Mutational analysis of an antibody Fv designed against an ASCH domain-containing protein

The target was an ASCH domain-containing protein from Alphaproteobacteria: MKSGKKDIELRLYDDKRKLIQIGDMIEFANFSDSRNTFCAEVVALHRAADFASLCQKIDCRRAGMESPEELIKVLAEFYPAERQKEFGVVGIEVKREE

The starting Fv, with heavy (HC) and light (LC) chains each numbered sequentially, was: VH: EVKLEESGGGLVQPGGSMKLSCATSGFTFSDYAMDWVRQSPEKGLEWVAEIGNKANNYATYYAESVKGRFTISRDDSKRRVYLQMNTLRAEDTGIYYCTGGDYQSRYFDYWGQGTLVTVSA VL: DVVMTQTPLSLPVSLGNQASISCRSSQSRLNSNGEYLIHWYLQKPGQSPKLLIYKASDRASGVPDRFSGSGSGTDFTLKISRVEAEDLGVYFCSQASGSTVTFGSGTKLEIK

Here is the predicted structure of the unmutated complex.
């Protein structure tokens, strides 16, 4: 688990994200070259009604946020509360290969 | 109107060399990854090589079957992409398409009409 | 080493009927946004391939809504709800994986 800090990706649990399965391989870009990618395996899907509730299930620092308050504020800019209520949310926990 | 036009194909002996060129217009060339994809009756569609744009430091990628023999390059000022093919083999025979597409998800929006390369003694 | 398996190899269909084409990948691959890296192309007779569907389900610009893509994991489907004469040709799927792209063997759509 090595960015050392971030191993959970936060999304709405919309129609596309509902298709994600444990064992799926997600490609992530290295910071200097977006095609010099590494793969990470989906090992858990942490579902909640909204990001506020998700923060009760996961440590927000694993998603790259310093606090639950920061997480909720930042993600509300990308995912309005109505959309969270409509779809729910998901923390996608990954384990980097190698 | 988007247009990709390949040229430089033809007949070549095994072990020979050939350089393909692709002229493009009608899209913002500098925003696209450029690829070569080839097609033969025996192998169908086969991805050959890709070169990223400036934002990706013109990074290059090659299919294992062509590594060390083929070199992809681009000239953004001329809106052209090239494929230098060395040490050609019979299995390199096919129609070579120039493509433009998404760098990260590697789907190909734009395809040329192709140029035929025949490697035969 | 991704292997892409398309079925059927040949698909005869009457005009106006539905067609379904299957693509199976030996390994799943998603982008960082959680979208599958499966794409679909049509090669009409005498033409180069053209993009139909990207990221499993997104229609390319200008593609009619009778074309739809679906699937998850390693199993994906292209569906044509009402086949028209202009849909004749060979359909290819592809998967992006790392630095490479692998194409399926193709499915020839034939009008009865």
């Amino acid at each position: 688990m090595k960015s050392g800090k971030k191993d959970i990706e936060l999304r709405l649990y919309d129609d596309k994200r509902k298709l994600i399965q444990i064992g799926d391989m997600i490609e992530f870009a290295n910071f200097s070259d977006s095609r010099n990618t590494f793969c990470a395996e989906v090992v858990a899907l942490h579902r909640a009604a909204d990001f506020a509730s998700l923060c009760q299930k996961i440590d927000c620092r694993r998603a790259g946020m310093e606090s639950p308050e920061e997480l909720i504020k930042v993600l509300a800019e990308f995912y309005p509360a109505e959309r969270q209520k409509e779809f729910g949310v998901v923390g996608i926990e990954v384990k980097r290969e190698e | 109107e988007v247009k990709l036009e390949e040229s430089g194909g033809g007949l070549v002996q095994p072990g020979g060399s050939m350089k393909l060129s692709c002229a493009t217009s009608g899209f913002t060339f500098s925003d696209y990854a450029m690829d070569w994809v080839r097609q033969s009756p025996e192998k169908g569609l086969e991805w050959v090589a890709e070169i990223g744009n400036k934002a990706n430091n013109y990074a290059t990628y090659y299919a294992e079957s062509v590594k060390g023999r083929f070199t992809i390059s681009r000239d953004d000022s001329k809106r052209r992409v090239y494929l230098q093919m060395n040490t050609l083999r019979a299995e390199d025979t096919g129609i070579y398409y120039c493509t433009g597409g998404d760098y990260q998800s590697r789907y190909f929006d734009y395809w040329g009409q192709g140029t035929l390369v025949t490697v035969s003694a | 080493d991704v292997v892409m398996t398309q079925t059927p190899l040949s698909l005869p269909v009457s005009l106006g009927n539905q067609a379904s084409i299957s693509c199976r990948s030996s390994q799943s691959r998603l982008n960082s946004n959680g979208e599958y890296l499966i794409h679909w192309y049509l090669q009409k007779p005498g033409q180069s391939p053209k993009l139909l569907i990207y990221k499993a389900s997104d229609r390319a610009s200008g593609v009619p809504d009778r074309f739809s893509g679906s699937g998850s994991g390693t199993d994906f489907t292209l569906k044509i709800s009402r086949v028209e004469a202009e849909d004749l040709g060979v359909y290819f799927c592809s998967q992006a994986s790392g630095s490479t792209v692998t194409f399926g063997s193709g499915t020839k759509l034939e009008i009865k």

All structures and binding changes were computed, not measured, and reflect how a structure prediction model rated each variant's interface.

The first variant carried HC E50->W, replacing a CDR-H2 glutamate that formed a salt bridge with target R35. Against the starting design, the mutation was predicted to make the Fv a better binder, and this variant became the reference, the best design so far on which further mutations were made. The tryptophan packed against target R35, which now paired with HC D35 and lost contact with HC Y103. HC N56 gained a hydrogen bond to the backbone of target S34, and HC Y61 met target D33. The benefit probably came from adding aromatic packing while another carboxylate took over the salt bridge.

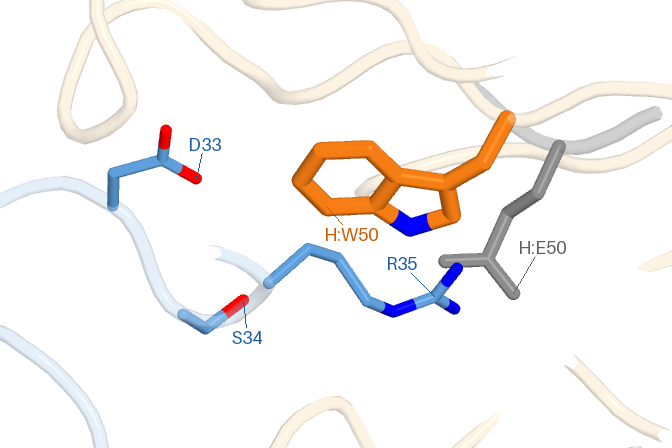
HC E50->W near target D33, S34 and R35, with the old side chain in gray, the new one in orange and target residues in blue. Each close-up shows one of several predicted models, with close polar atoms joined by dashes; the text counts only contacts that most of the models share.

LC S97->H altered a CDR-L3 serine that only grazed target E27. Its predicted binding was about the same as that of the reference, which was retained. The histidine also just brushed E27, so the extra bulk apparently found nothing to engage.

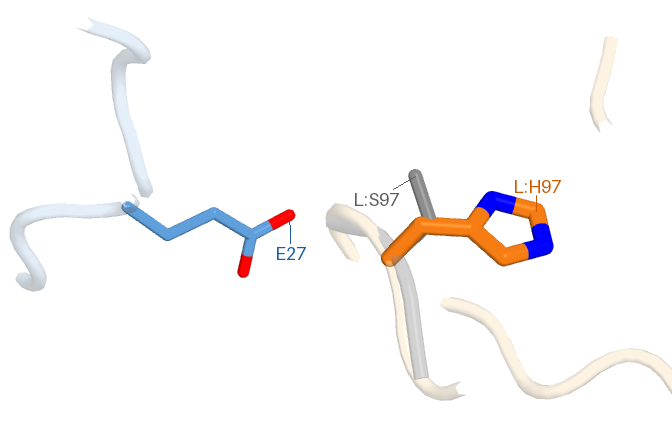
LC S97->H beside target E27.

LC L30->F replaced a CDR-L1 leucine that lay against target I20, D24 and I26 and formed backbone-to-backbone hydrogen bonds with target M25 and E27. Relative to the reference, the predicted outcome was a large loss. The complex could not be modelled reliably, leaving no new contacts to inspect. A rigid ring may have been too large for a site where the two backbones lay so close.

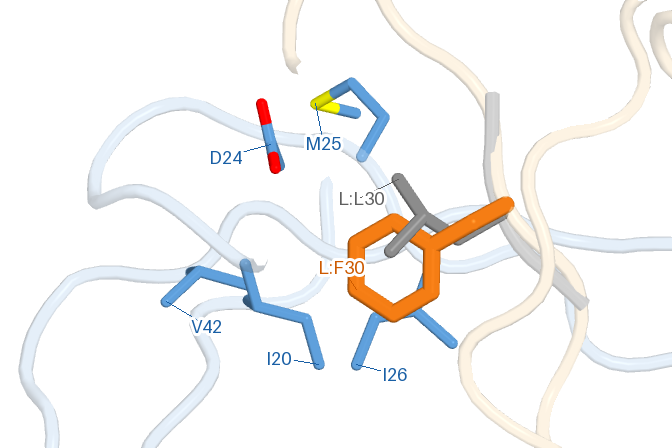
LC L30->F among target I20, D24, M25, I26 and V42.

LC L30->Y placed tyrosine at the same site, where leucine touched target I20, D24 and I26. This mutation was predicted to leave the Fv a far poorer binder than the reference. Again no dependable binding mode emerged, suggesting that a hydroxyl could not compensate for aromatic bulk.

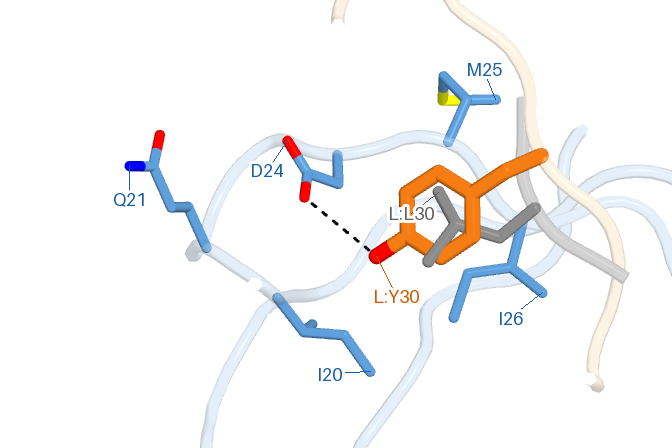
LC L30->Y among target I20, Q21, D24, M25 and I26.

LC S99->Y changed a CDR-L3 serine whose backbone was hydrogen-bonded to target R35. The variant was modelled as a weaker binder than the reference. The tyrosine rested on target S34, but the backbone bond disappeared, as did the contacts of HC D35 and HC W50 with target R35 and the bond from HC N56 to target S34. The ring may have displaced this target loop from the heavy chain.

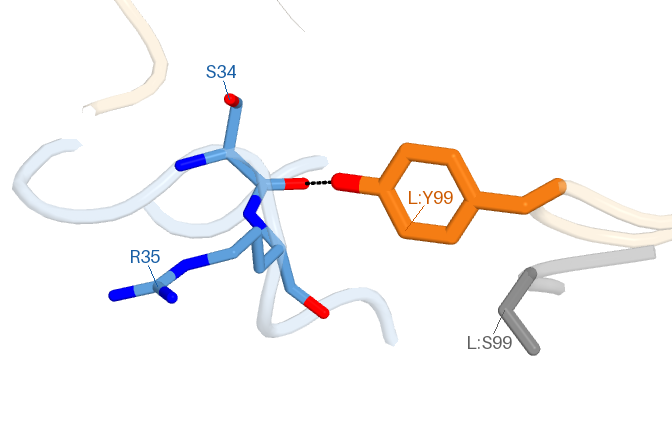
LC S99->Y with target S34 and R35.

LC S99->E put an acid at that position, again replacing the serine bonded to target R35. Compared with the reference, the computed outcome was essentially neutral, and serine was kept. The glutamate made only marginal contact with R35 and formed no salt bridge; a nearby opposite charge was evidently not enough.

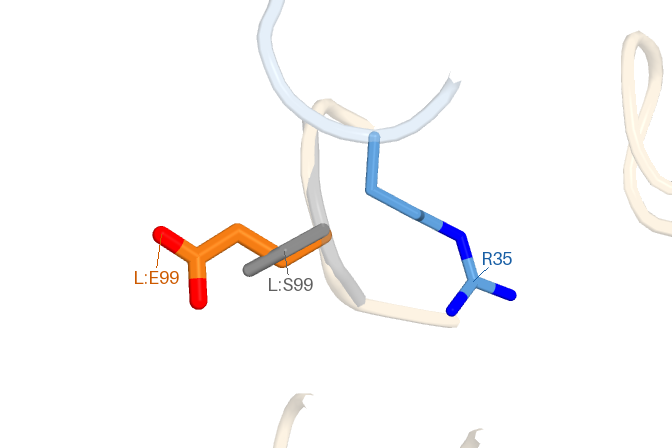
LC S99->E beside target R35.

HC W50->Q and HC R106->D were made together. The tryptophan had packed against target R35, while the CDR-H3 arginine formed a salt bridge with target E27 and lay against R35 despite their like charges. The pair was predicted to make the Fv a poorer binder than the reference. Neither new residue held a stable target contact, and HC D35, HC N56 and HC Y61 lost polar contacts with target R35, S34 and D33, respectively. Any relief of repulsion was seemingly outweighed, although the cost could not be assigned to either mutation.

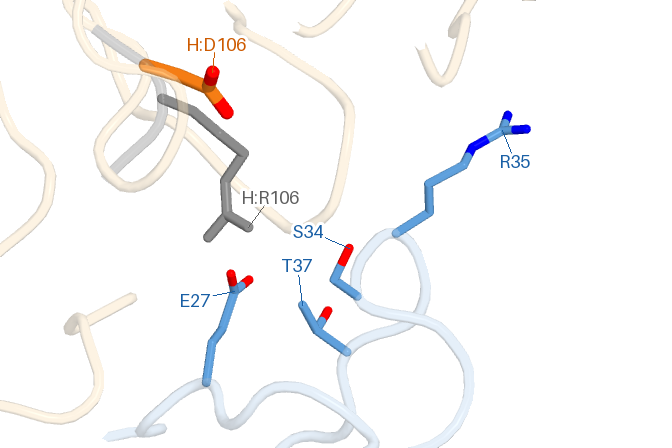
HC R106->D with target E27, S34, R35 and T37.

LC N33->Q was combined with LC S57->E. The CDR-L1 asparagine was hydrogen-bonded to target R11 and, through its backbone, to target R17; the CDR-L2 serine scarcely reached target K16. This variant was expected to bind more weakly than the reference. Glutamine kept both bonds and glutamate only skimmed target K16 and L19, so the contacts did not explain the decline.

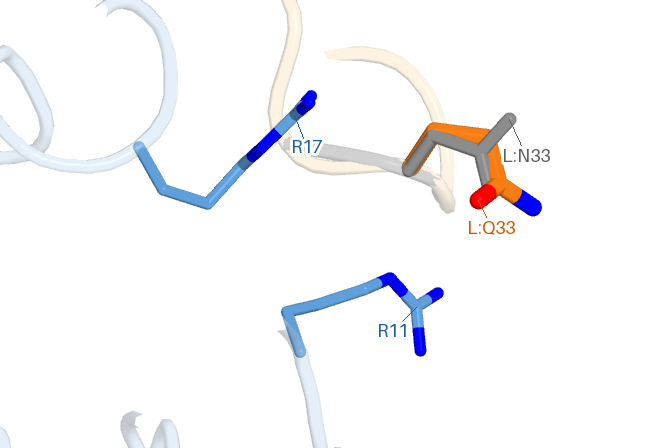
LC N33->Q with target R11 and R17.

LC R29->F and LC G34->L both lay in CDR-L1. The arginine had packed against target M25, E27 and C39 and formed a salt bridge with E27, whereas the glycine made only glancing contact with target K16, R17 and I20. Against the reference, the predicted result was a loss. Phenylalanine still touched target M25 and E27, leucine packed against target R11, I20 and I26, and LC Q27 gained contacts. However, the salt bridge was gone, along with the bond from LC N33 to target R11 and the packing of LC E35 against target K16. The added hydrophobic contact apparently did not repay these losses.

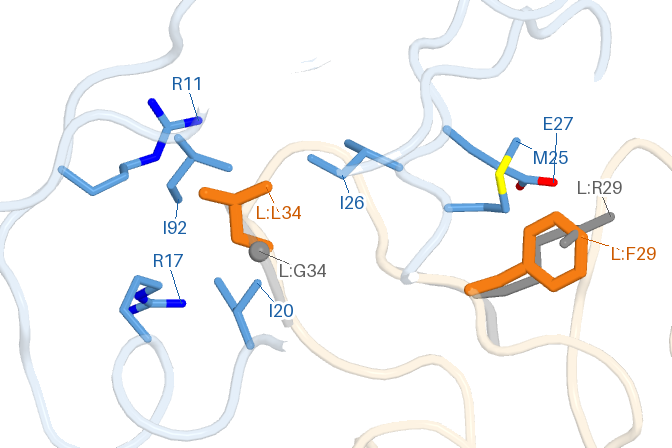
LC R29->F and LC G34->L among target R11, R17, I20, M25, I26 and E27.

LC Y36->W replaced a CDR-L1 tyrosine that packed against target L19 and D24 and was hydrogen-bonded to both, at L19 through the target's backbone. The mutation was predicted to yield a poorer binder than the reference. Tryptophan retained only the packing with D24, while LC S28 lost its hold on that residue and LC R29 left target M25. The tyrosine hydroxyl probably anchored the loop in a way the indole could not.

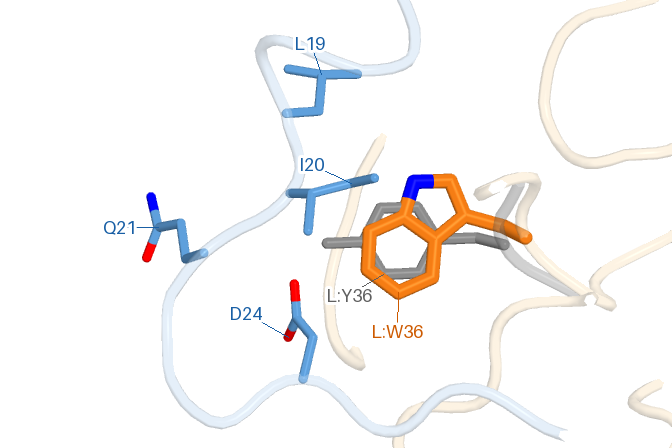
LC Y36->W with target L19, I20, Q21 and D24.

HC N56->R and LC N33->D exchanged two asparagines, the first bonded to the backbone of target S34 and the second to target R11 and R17. The variant was little different from the reference in predicted binding and was not carried forward. Aspartate formed a salt bridge with R11 and kept the backbone bond to R17, whereas the new arginine hardly engaged S34. A gain and a loss may have cancelled.

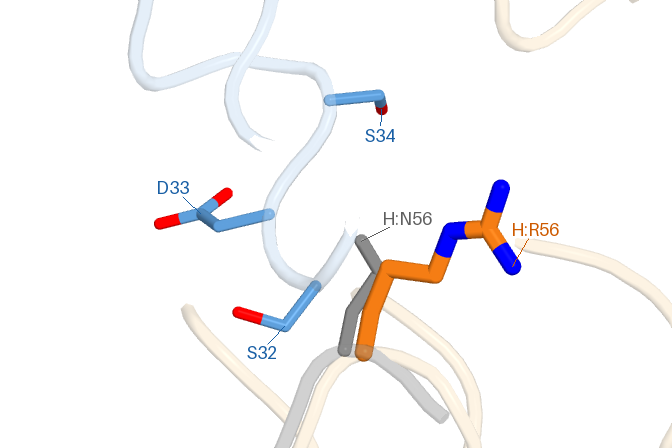
HC N56->R near target S32, D33 and S34.

HC D35->Y was paired with LC G98->L. The CDR-H1 aspartate had supplied the salt bridge to target R35, and the CDR-L3 glycine a backbone hydrogen bond to target E27. The predicted outcome relative to the reference was a gain, and both mutations joined HC E50->W in a new reference. Leucine kept the backbone bond and added packing against target E27, T37 and C39, while tyrosine made no persistent target contact. HC W50 and HC Y61 shifted from target R35 and D33 to target F31, and HC N56 lost its bond to target S34. The new nonpolar packing plausibly outweighed the lost polar contacts, but neither mutation was tested alone.

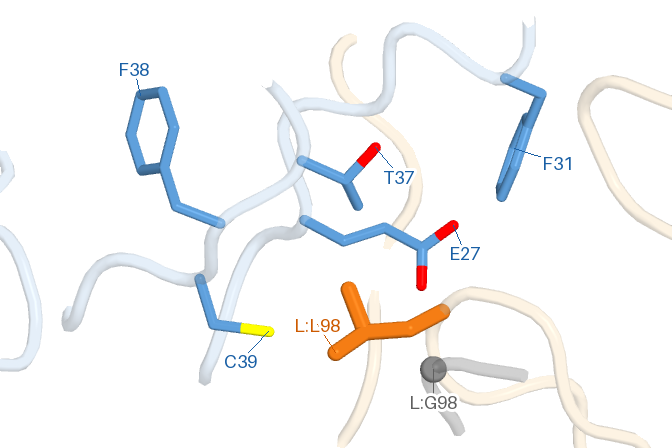
LC G98->L among target E27, F31, T37, F38 and C39.

LC L30->I substituted an isomer for the leucine contacting target I20, D24 and I26. Against the new reference, it was predicted to leave the Fv a poorer binder. Isoleucine preserved both backbone bonds and the contacts with I20 and I26, but not that with D24. Together with the aromatic substitutions, this suggested that the site selected for shape as well as hydrophobicity.

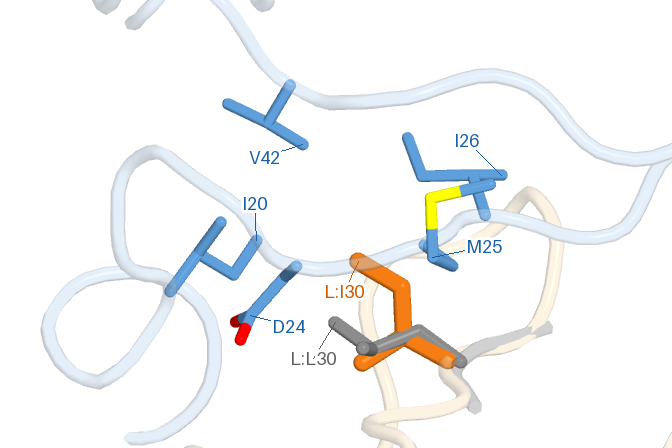
LC L30->I among target I20, D24, M25, I26 and V42.

HC A59->P was combined with LC L30->Y. The CDR-H2 alanine lay at the fringe of target F31 and S32, and the leucine still sat against target I20, D24 and I26. The variant was predicted to be a much weaker binder than the reference, and no trustworthy complex was obtained. The tyrosine alone had earlier done similar damage and was the likely cause, leaving the proline's effect unknown.

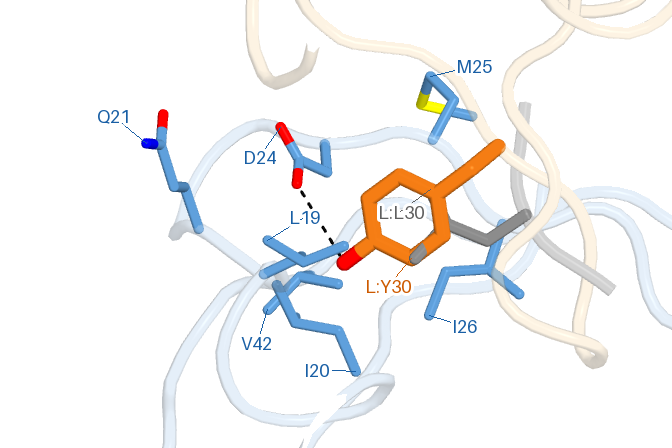
LC L30->Y with target L19, I20, Q21, D24, M25 and I26.

LC N33->T and LC Y36->W changed the asparagine bonded to target R11 and R17 and the tyrosine bonded to target L19 and D24. Compared with the reference, the computed outcome was a large loss. Threonine kept only the backbone bond to R17, and tryptophan only the packing with D24. LC S28 and LC L30 also lost contacts with D24, and LC E35 its packing against target K16. The decline exceeded that of LC Y36->W alone, albeit from a different reference, perhaps because two anchors of one loop were weakened together.

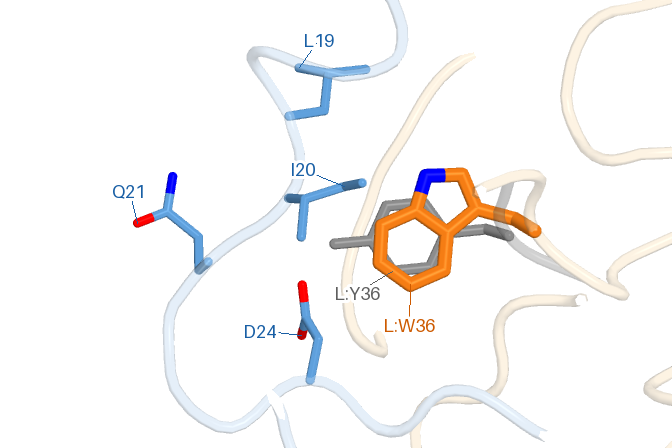
LC Y36->W beside target L19, I20, Q21 and D24.

The best design overall carried HC E50->W, HC D35->Y and LC G98->L. It had a confidently modelled interface and was predicted to bind better than the starting Fv. Its sequence was: VH: EVKLEESGGGLVQPGGSMKLSCATSGFTFSDYAMYWVRQSPEKGLEWVAWIGNKANNYATYYAESVKGRFTISRDDSKRRVYLQMNTLRAEDTGIYYCTGGDYQSRYFDYWGQGTLVTVSA VL: DVVMTQTPLSLPVSLGNQASISCRSSQSRLNSNGEYLIHWYLQKPGQSPKLLIYKASDRASGVPDRFSGSGSGTDFTLKISRVEAEDLGVYFCSQASLSTVTFGSGTKLEIK

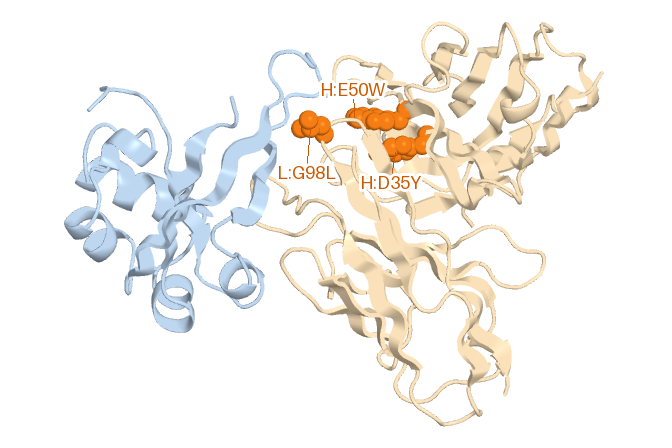
The final complex, with the target in pale blue, the Fv in pale orange and side chains differing from the start as orange spheres.

Taken together, the predictions favored a binder anchored by CDR-L1, with the backbones of LC L30 and LC S32 paired to the target strand at M25 and E27. They preferred leucine at LC 30 against target I20, D24 and I26, tyrosine at LC 36 to bond with target L19 and D24, and asparagine, or possibly aspartate, at LC 33 facing target R11. The best model also retained salt bridges from LC E35 and LC D58 to target K16, and from HC R106 to target E27.

Predicted gains arose outside CDR-L1, from tryptophan at HC 50, which ultimately lay against target F31, and from leucine at LC 98, against target E27, T37 and C39, introduced together with tyrosine at HC 35. The predictions disfavored aromatic residues at LC 30 most strongly, and isoleucine there less so. They also argued against tryptophan at LC 36, especially alongside threonine at LC 33, against tyrosine at LC 99, and against trading the polar contacts of CDR-L1 for hydrophobic bulk.